The starting design was a nanobody that sat against its target, thioredoxin, mainly through its CDR3 loop. All structures and binding outcomes described here were computed predictions, and none was measured experimentally.

Target sequence: MSVIEIKTKSDFDTLIKKTPFVAVQAHATWCGPCKAISPMFNKHAASLAIENTYAFARFDTDEVPDLAQEFGIRSIPAFFLFENGEKTSNLSGANPPALKKAVESLSEKAKAEGGKISTNEEF

Starting binder: QLQLVESGGGLVQAGGSMRLSCAASGSTVDFRMGWHRQAPGKQRELVAAISDDKERYDDSVKGRFTISRDNTKNTVYLQMNSLKVEDTAVYYCARVEFDEFAAYLYWGQGTQVTVSS

Folding the sequences together gives this model.
């Protein structure tokens, strides 16, 4: 599944109300480190997202400044993980190993929430 | 340690012009600089930004505001023409510094611009 582009704070609020697990990237088009890590975030979305359960989203801090202020953005890229509408963790900077660990950890929770992947424990 | 000093704000009549200045400490010209504003009861919003030779403007100010940079003085300017009452806000200078891991955002203290009808 592809990364959802958030265009307004209202879009974000709707997303986290409807989706139990959400990984959000804050970025800007002029941000070199953001460009460097975005392909990895996209790859994680393609492999880990679960329809209606685990979404990956991105917003531009210049285009959605009220959301950026709400998150207290001091540096980008920044990543925020949500569980049932609540922010449970955040990461700063282009750090591929930390990003992978965080989004995969949330993936394990999302699979358990779905109940559809009970056979994962066999391995 | 990094200091951003805004100046040039004040009271101006609608239709008038005003120029804001933002001086940054340091000697490099590679930083991204910009102006944001926050009207009463509103969220802070980007007004204009400049990086190297690229300028970006919010749609509400296109054609009226011009951002520019004097690299010899590490100073960024916002020329505001055809001012409207709706432009009344605190204007904040912003600077972005980069390393290989992140873009770091720094803010000035802000300068009040009041446009009277």
């Amino acid at each position: 599944m592809s990364v959802i582009e958030i265009k307004t704070k209202s879009d974000f609020d709707t997303l986290i109300k409807k989706t139990p697990f959400v990984a959000v990237q804050a970025h800007a088009t002029w941000c070199g480190p953001c460009k460097a890590i975005s392909p990895m975030f996209n790859k994680h979305a393609a492999s880990l997202a679960i329809e209606n359960t685990y979404a990956f989203a991105r917003f531009d801090t210049d285009e959605v400044p009220d959301l950026a202020q709400e998150f207290g953005i001091r540096s980008i890229p920044a990543f925020f993980l949500f569980e049932n509408g609540e922010k449970t963790s955040n990461l700063s900077g282009a750090n591929p190993p930390a990003l992978k660990k965080a989004v995969e950890s949330l993936s394990e929770k999302a699979k358990a929430e779905g109940g559809k992947i009970s056979t994962n424990e066999e391995f | 340690q990094l200091q951003l000093v805004e100046s040039g704000g004040g009271l101006v009549q609608a239709g008038g012009s005003m120029r804001l200045s933002c001086a940054a400490s340091g000697s490099t010209v590679d930083f991204r600089m910009g102006w944001h504003r926050q009207a009463p009861g509103k969220q802070r919003e980007l007004v204009a930004a400049i990086s190297d030779d690229k300028e970006r403007y919010d749609d509400s100010v296109k054609g009226r505001f011009t951002i520019s940079r004097d690299n010899t003085k590490n100073t960024v300017y916002l020329q505001m023409n055809s001012l409207k009452v709706e432009d009344t806000a605190v204007y904040y200078c912003a600077r972005v510094e980069f390393d290989e891991f992140a873009a770091y955002l720094y803010w000035g203290q802000g300068t009040q611009v009041t446009v009277s009808s």

Residues are numbered sequentially along each chain, not by an antibody scheme. In CDR3, F101, A103 and L105 made backbone-to-backbone hydrogen bonds with target A94, I76 and R74, respectively, while Y104 rested on target S75. Binder R32, V96, F98 and A103 clustered around target W30. R32 in CDR1 and R56 in CDR2 formed salt bridges with target D62, and framework residues Q43 and R44 reached target D66 and Q69.

## Design 1: Y104->E

The CDR3 substitution Y104->E ranked far lower than the starting design, which remained the baseline. The tyrosine had lain against target S75, and with glutamate the binder could not be placed reliably. Trading a broad ring for a charge may have removed support that this loop needed.

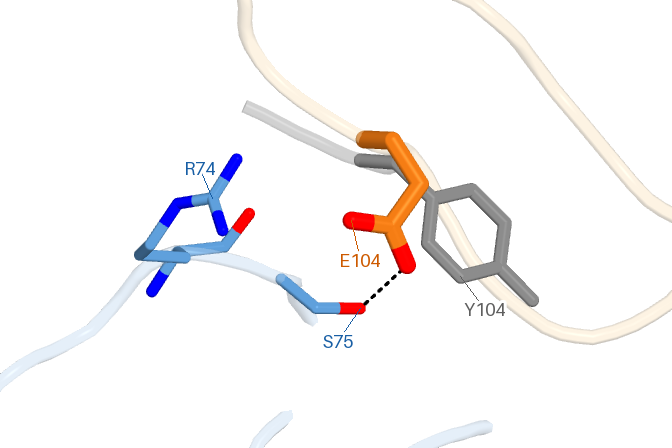
Y104->E near target R74 and S75, with the old side chain gray, the new one orange and target residues blue. Here and below, any dashes link polar atoms that lie close in one sampled model; the text counts only contacts that most of the models share.

## Design 2: L105->Y

L105->Y was predicted to be helpful and became the baseline. Leucine had contacted only target R74. Tyrosine kept that packing and backbone bond, added packing against target W30, I73 and I76, and hydrogen-bonded to target T61. The larger ring probably covered nonpolar surface beyond leucine's reach.

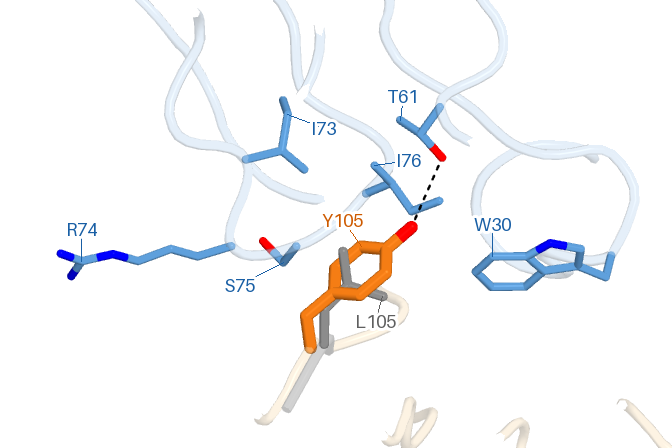
L105->Y among target W30, T61, I73, R74, S75 and I76.

## Design 3: F98->Y, E100->D, Y104->W

Together, F98->Y, E100->D and Y104->W ranked far lower and were dropped. Binder position 98 lost its hold on target W30, and Y105 lost target I73. D100 still grazed target P33 and A94, W104 stayed on target S75, and F101 gained packing against target G93 and A94. The loss at W30 was a plausible cause, though no substitution was isolated.

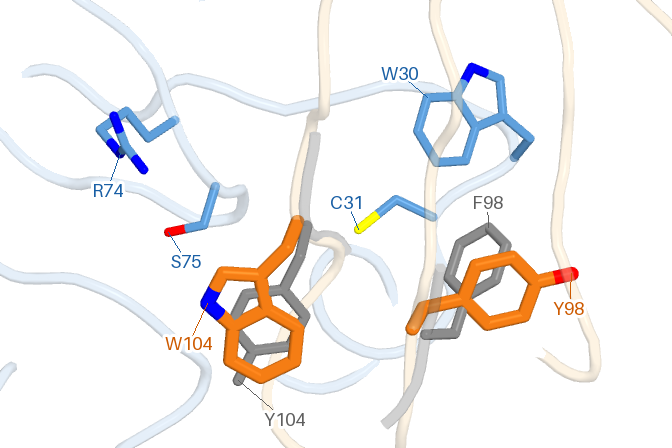
Y104->W and F98->Y with target W30, C31, R74 and S75.

## Design 4: S51->E

In CDR2, S51->E was predicted to be harmless, and the baseline stayed unchanged. Serine had made no lasting contact, and the longer glutamate only brushed target W30, apparently too lightly to matter.

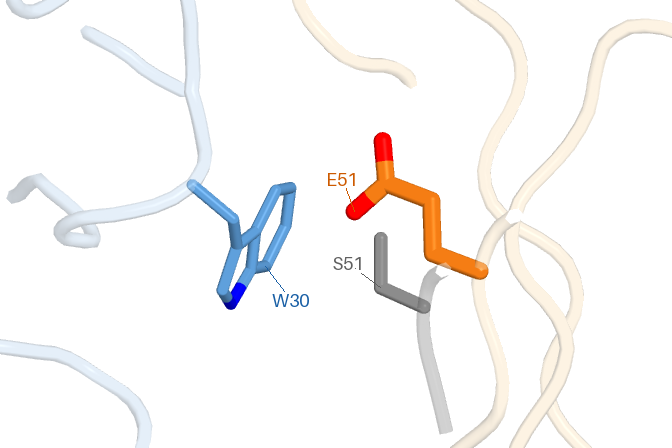
S51->E beside target W30.

## Design 5: R32->K, E100->L, F101->Q

The combination of R32->K, E100->L and F101->Q was predicted to be harmful and was discarded. Lysine kept the positive charge but lost the salt bridge to target D62 and most of the contact with target W30. L100 remained peripheral, and Q101 preserved the backbone bond to target A94. Arginine's flat guanidinium group may suit a tryptophan ring better than lysine's amine does, although the other substitutions could have contributed.

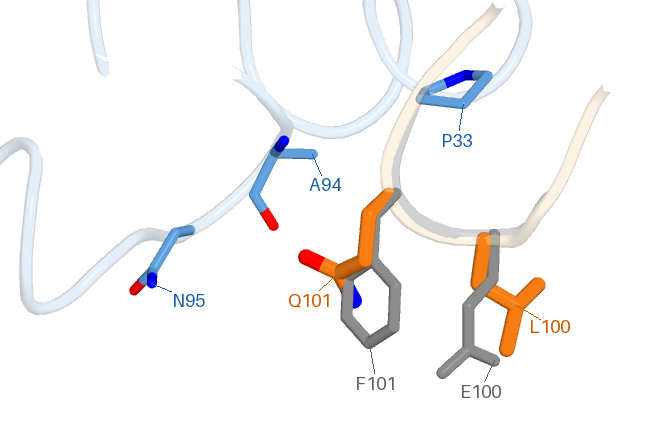
F101->Q and E100->L near target P33, A94 and N95.

## Design 6: D52->G

D52->G ranked about level with the baseline and was not kept. Neither residue at this CDR2 position held a target contact, which probably explained why the side chain was dispensable.

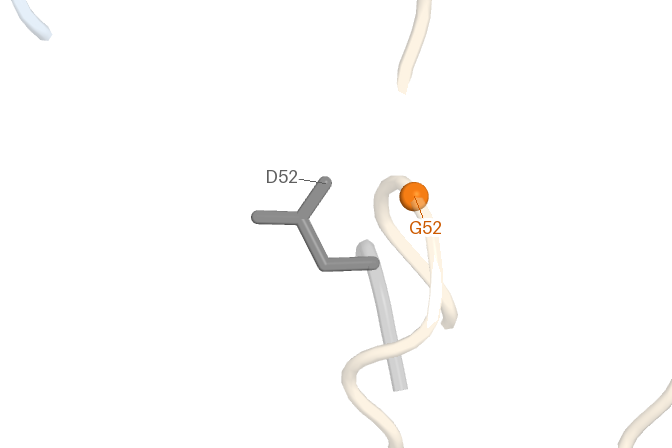
D52->G, with no target residue near enough to draw.

## Design 7: Y104->F

Y104->F was predicted to be harmless, but was not carried forward. Phenylalanine lay against target S75 as tyrosine had, suggesting that the hydroxyl added little.

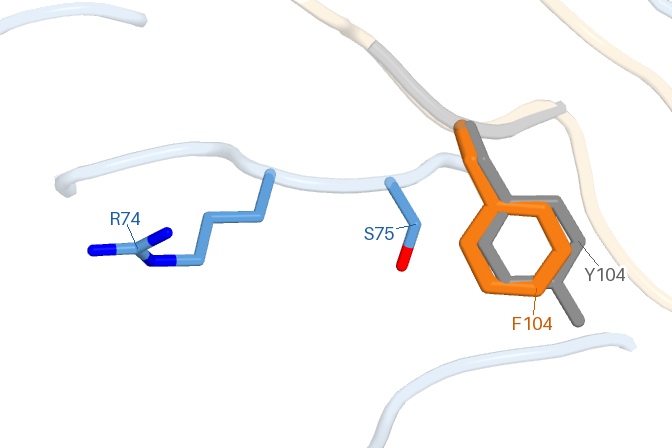
Y104->F beside target R74 and S75.

## Design 8: A102->W

With A102->W, the design ranked far lower and was set aside. This CDR3 alanine had lightly touched target P33, S75, I76, P77 and G93, whereas tryptophan left no dependable arrangement of the complex. A rigid, bulky ring may not have fitted between the backbone bonds made by its two neighbours.

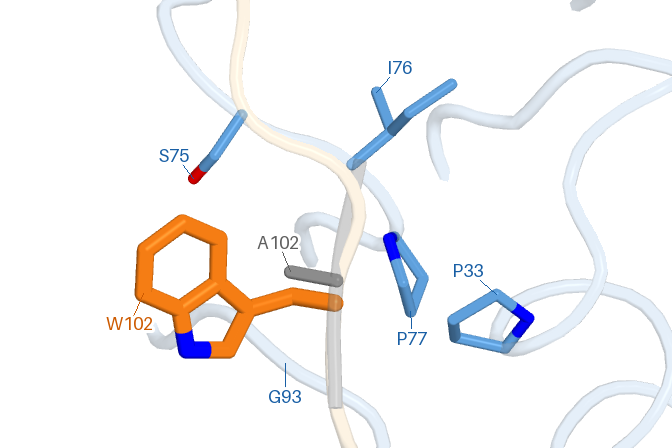
A102->W among target P33, S75, I76, P77 and G93.

## Design 9: R32->M, Y104->K, Y105->F

R32->M, Y104->K and Y105->F jointly ranked lower, leaving the baseline in place. Much of the packing survived: M32 met target W30, K104 met target S75, and F105 kept tyrosine's packing partners and backbone bond while adding S75. However, methionine could not form the salt bridge to target D62, and phenylalanine lacked the hydroxyl that had bonded to target T61. These polar losses may have mattered, but their effects could not be separated from the new charge at 104.

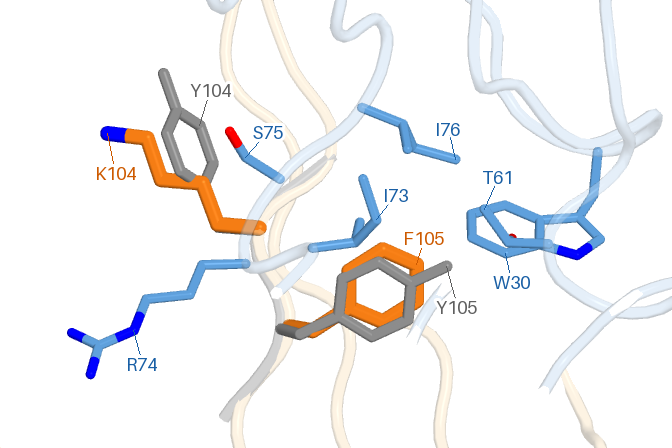
Y105->F and Y104->K with target W30, T61 and I73 through I76.

## Design 10: R56->K

R56->K ranked much the same as the baseline and was not retained. Arginine's salt bridge to target D62 disappeared, and lysine found no steady partner. Surface salt bridges often contribute little because water competes for both charges, which may have applied here.

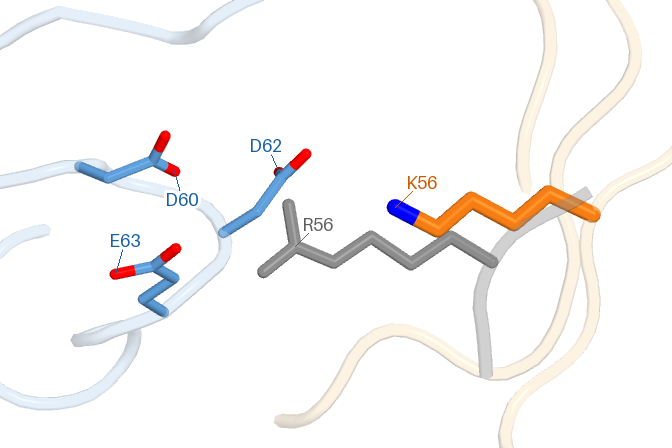
R56->K near target D60, D62 and E63.

## Design 11: R32->Y, D99->M, A103->Q

Combining R32->Y, D99->M and A103->Q was predicted to be very harmful, and none was kept. Binder R32 and A103 had both pressed on target W30, also bonding to target D62 and I76 respectively, while D99 had skimmed target P33. The new design had no reliable placement. Crowding around W30 was one possible reason, but there were no contacts to confirm it.

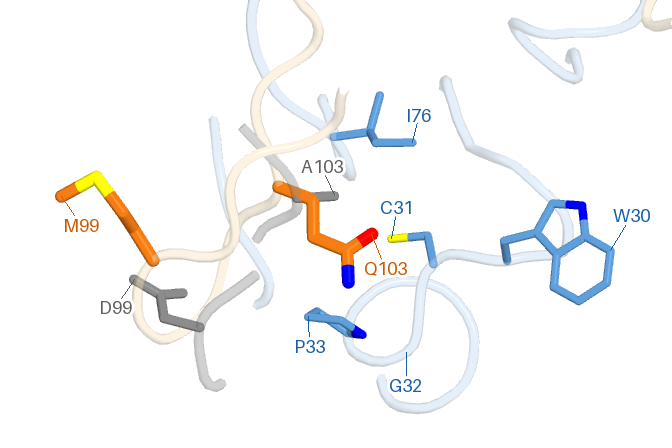
A103->Q and D99->M with target W30 through P33 and I76.

## Design 12: R56->S

R56->S was predicted to be harmless, and the baseline kept its arginine. Serine gave up both the charge and the salt bridge to target D62. Two different replacements now suggested that this bridge was expendable.

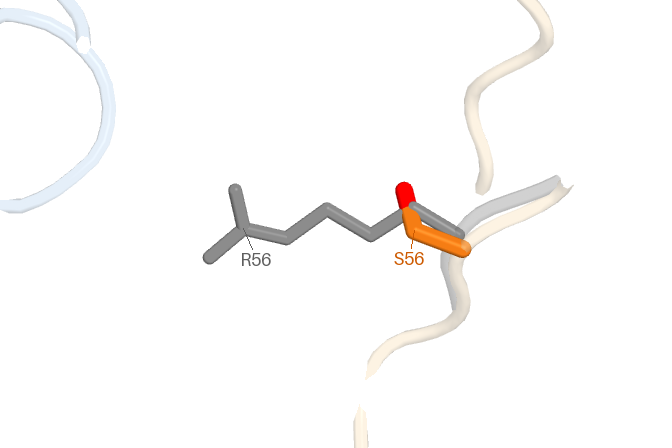
R56->S, with the old binder overlaid on the new pose and no target residue close enough to draw.

## Design 13: F98->I, A102->R, Y104->E

F98->I, A102->R and Y104->E together ranked higher, and all three entered the baseline. I98 kept the packing on target W30 and extended it to target P33, a nonpolar pair suited to a branched hydrocarbon. R102 retained alanine's light contacts and also grazed target S92, perhaps bending where tryptophan could not. E104 rested on target S75. Meanwhile, binder Y105 lost its hydrogen bond to target T61 and its packing on target I73, so neither seemed essential here.

No single substitution could take the credit. Y104->E alone had ranked far lower in the starting design, so its effect apparently depended on the surrounding loop, which now differed at 98, 102 and 105.

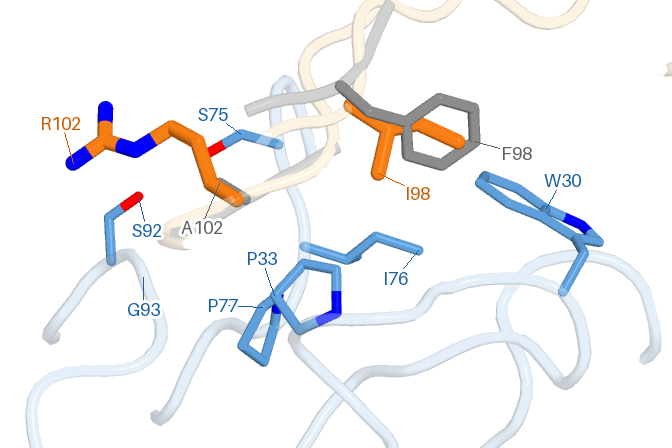
A102->R and F98->I with target W30, P33, S75, I76, P77, S92 and G93.

## Design 14: R32->L, D99->A, F101->W

The design carrying R32->L, D99->A and F101->W ranked far lower and was dropped. In the baseline, R32 had leaned on target W30, D99 had brushed target P33, and F101 had bonded to the backbone of target A94. Afterwards, the binder's position was too uncertain to interpret. Losing arginine or adding bulk at 101 might have contributed, as might removing the aspartate.

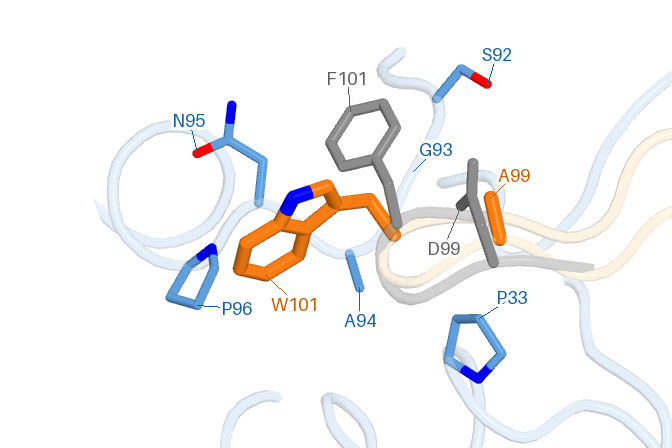
F101->W and D99->A near target P33 and S92 through P96.

## Design 15: T28->V

T28->V, in CDR1, was predicted to be helpful and joined the baseline. Neither threonine nor valine made a steady target contact, so local contacts did not explain the gain. Elsewhere, framework residues E45 and L46 gained packing against target P65 and D62, respectively. Exchanging a hydroxyl for a methyl group may have indirectly shifted how the nanobody sat.

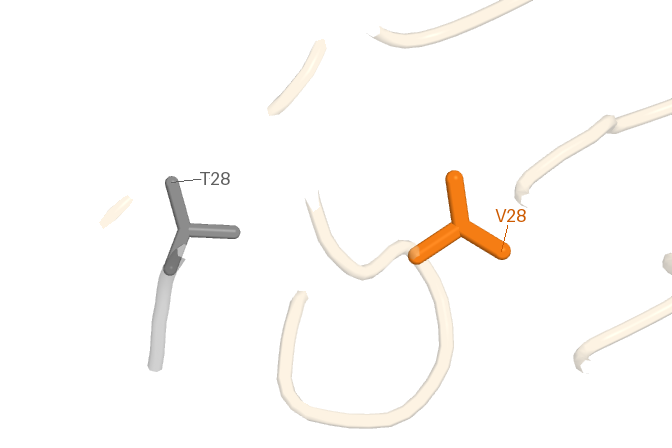
T28->V, with the old binder overlaid on the new pose and no target residue within drawing range.

## Design 16: F101->Y

F101->Y ranked about even with the baseline and was not adopted. The bond to target A94 persisted, as expected for one made by backbone atoms. Binder R102 lost a hydrogen bond that it had by then formed with target S92, at no evident net cost.

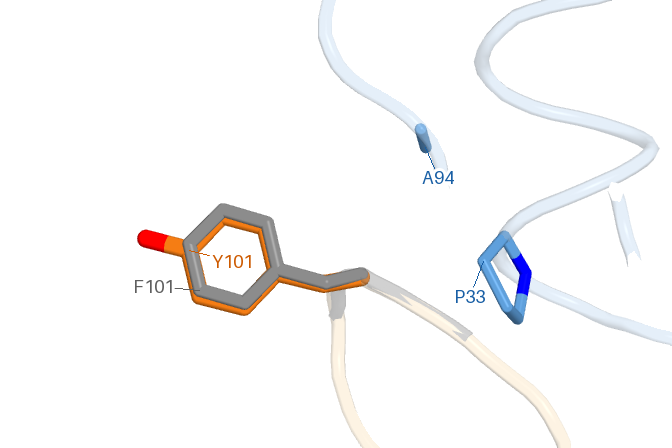
F101->Y beside target P33 and A94.

## What the predictions favored

Design 15 was the best overall, ranking far higher than the start with a confidently predicted interface. It carried T28->V, F98->I, A102->R, Y104->E and L105->Y.

Final binder: QLQLVESGGGLVQAGGSMRLSCAASGSVVDFRMGWHRQAPGKQRELVAAISDDKERYDDSVKGRFTISRDNTKNTVYLQMNSLKVEDTAVYYCARVEIDEFRAEYYWGQGTQVTVSS

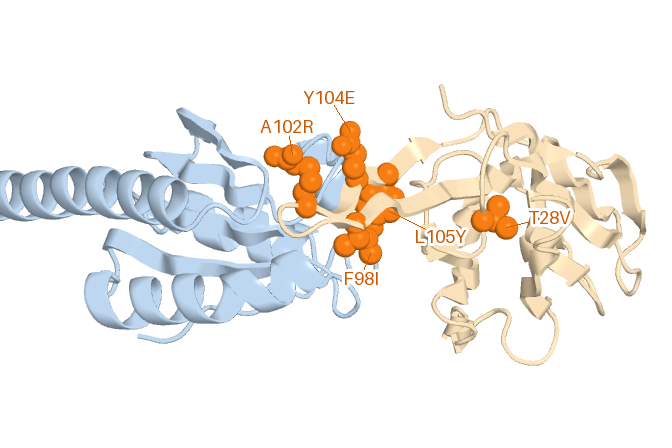
The final complex, with the target pale blue, the binder pale orange and side chains that differ from the start as orange spheres.

The predictions favored a CDR3 whose backbone at 101, 103 and 105 paired with target A94, I76 and R74, and whose side chains surrounded target W30. Tyrosine at binder 105 had the clearest support. The rest of that cluster was nonpolar V96 and I98, small A103, and R32 from CDR1. Every design that replaced R32 ranked lower, though always alongside other substitutions. Away from the contact surface, valine was preferred to threonine at binder 28, while the substitutions tried at 51, 52 and 56 made little difference.

The predictions argued against tryptophan at binder 102, although flexible arginine was accommodated, and more tentatively against loosening or crowding the cluster on target W30. Binder 104 accepted tyrosine or phenylalanine against target S75, but glutamate was tolerated only with other changes in the loop.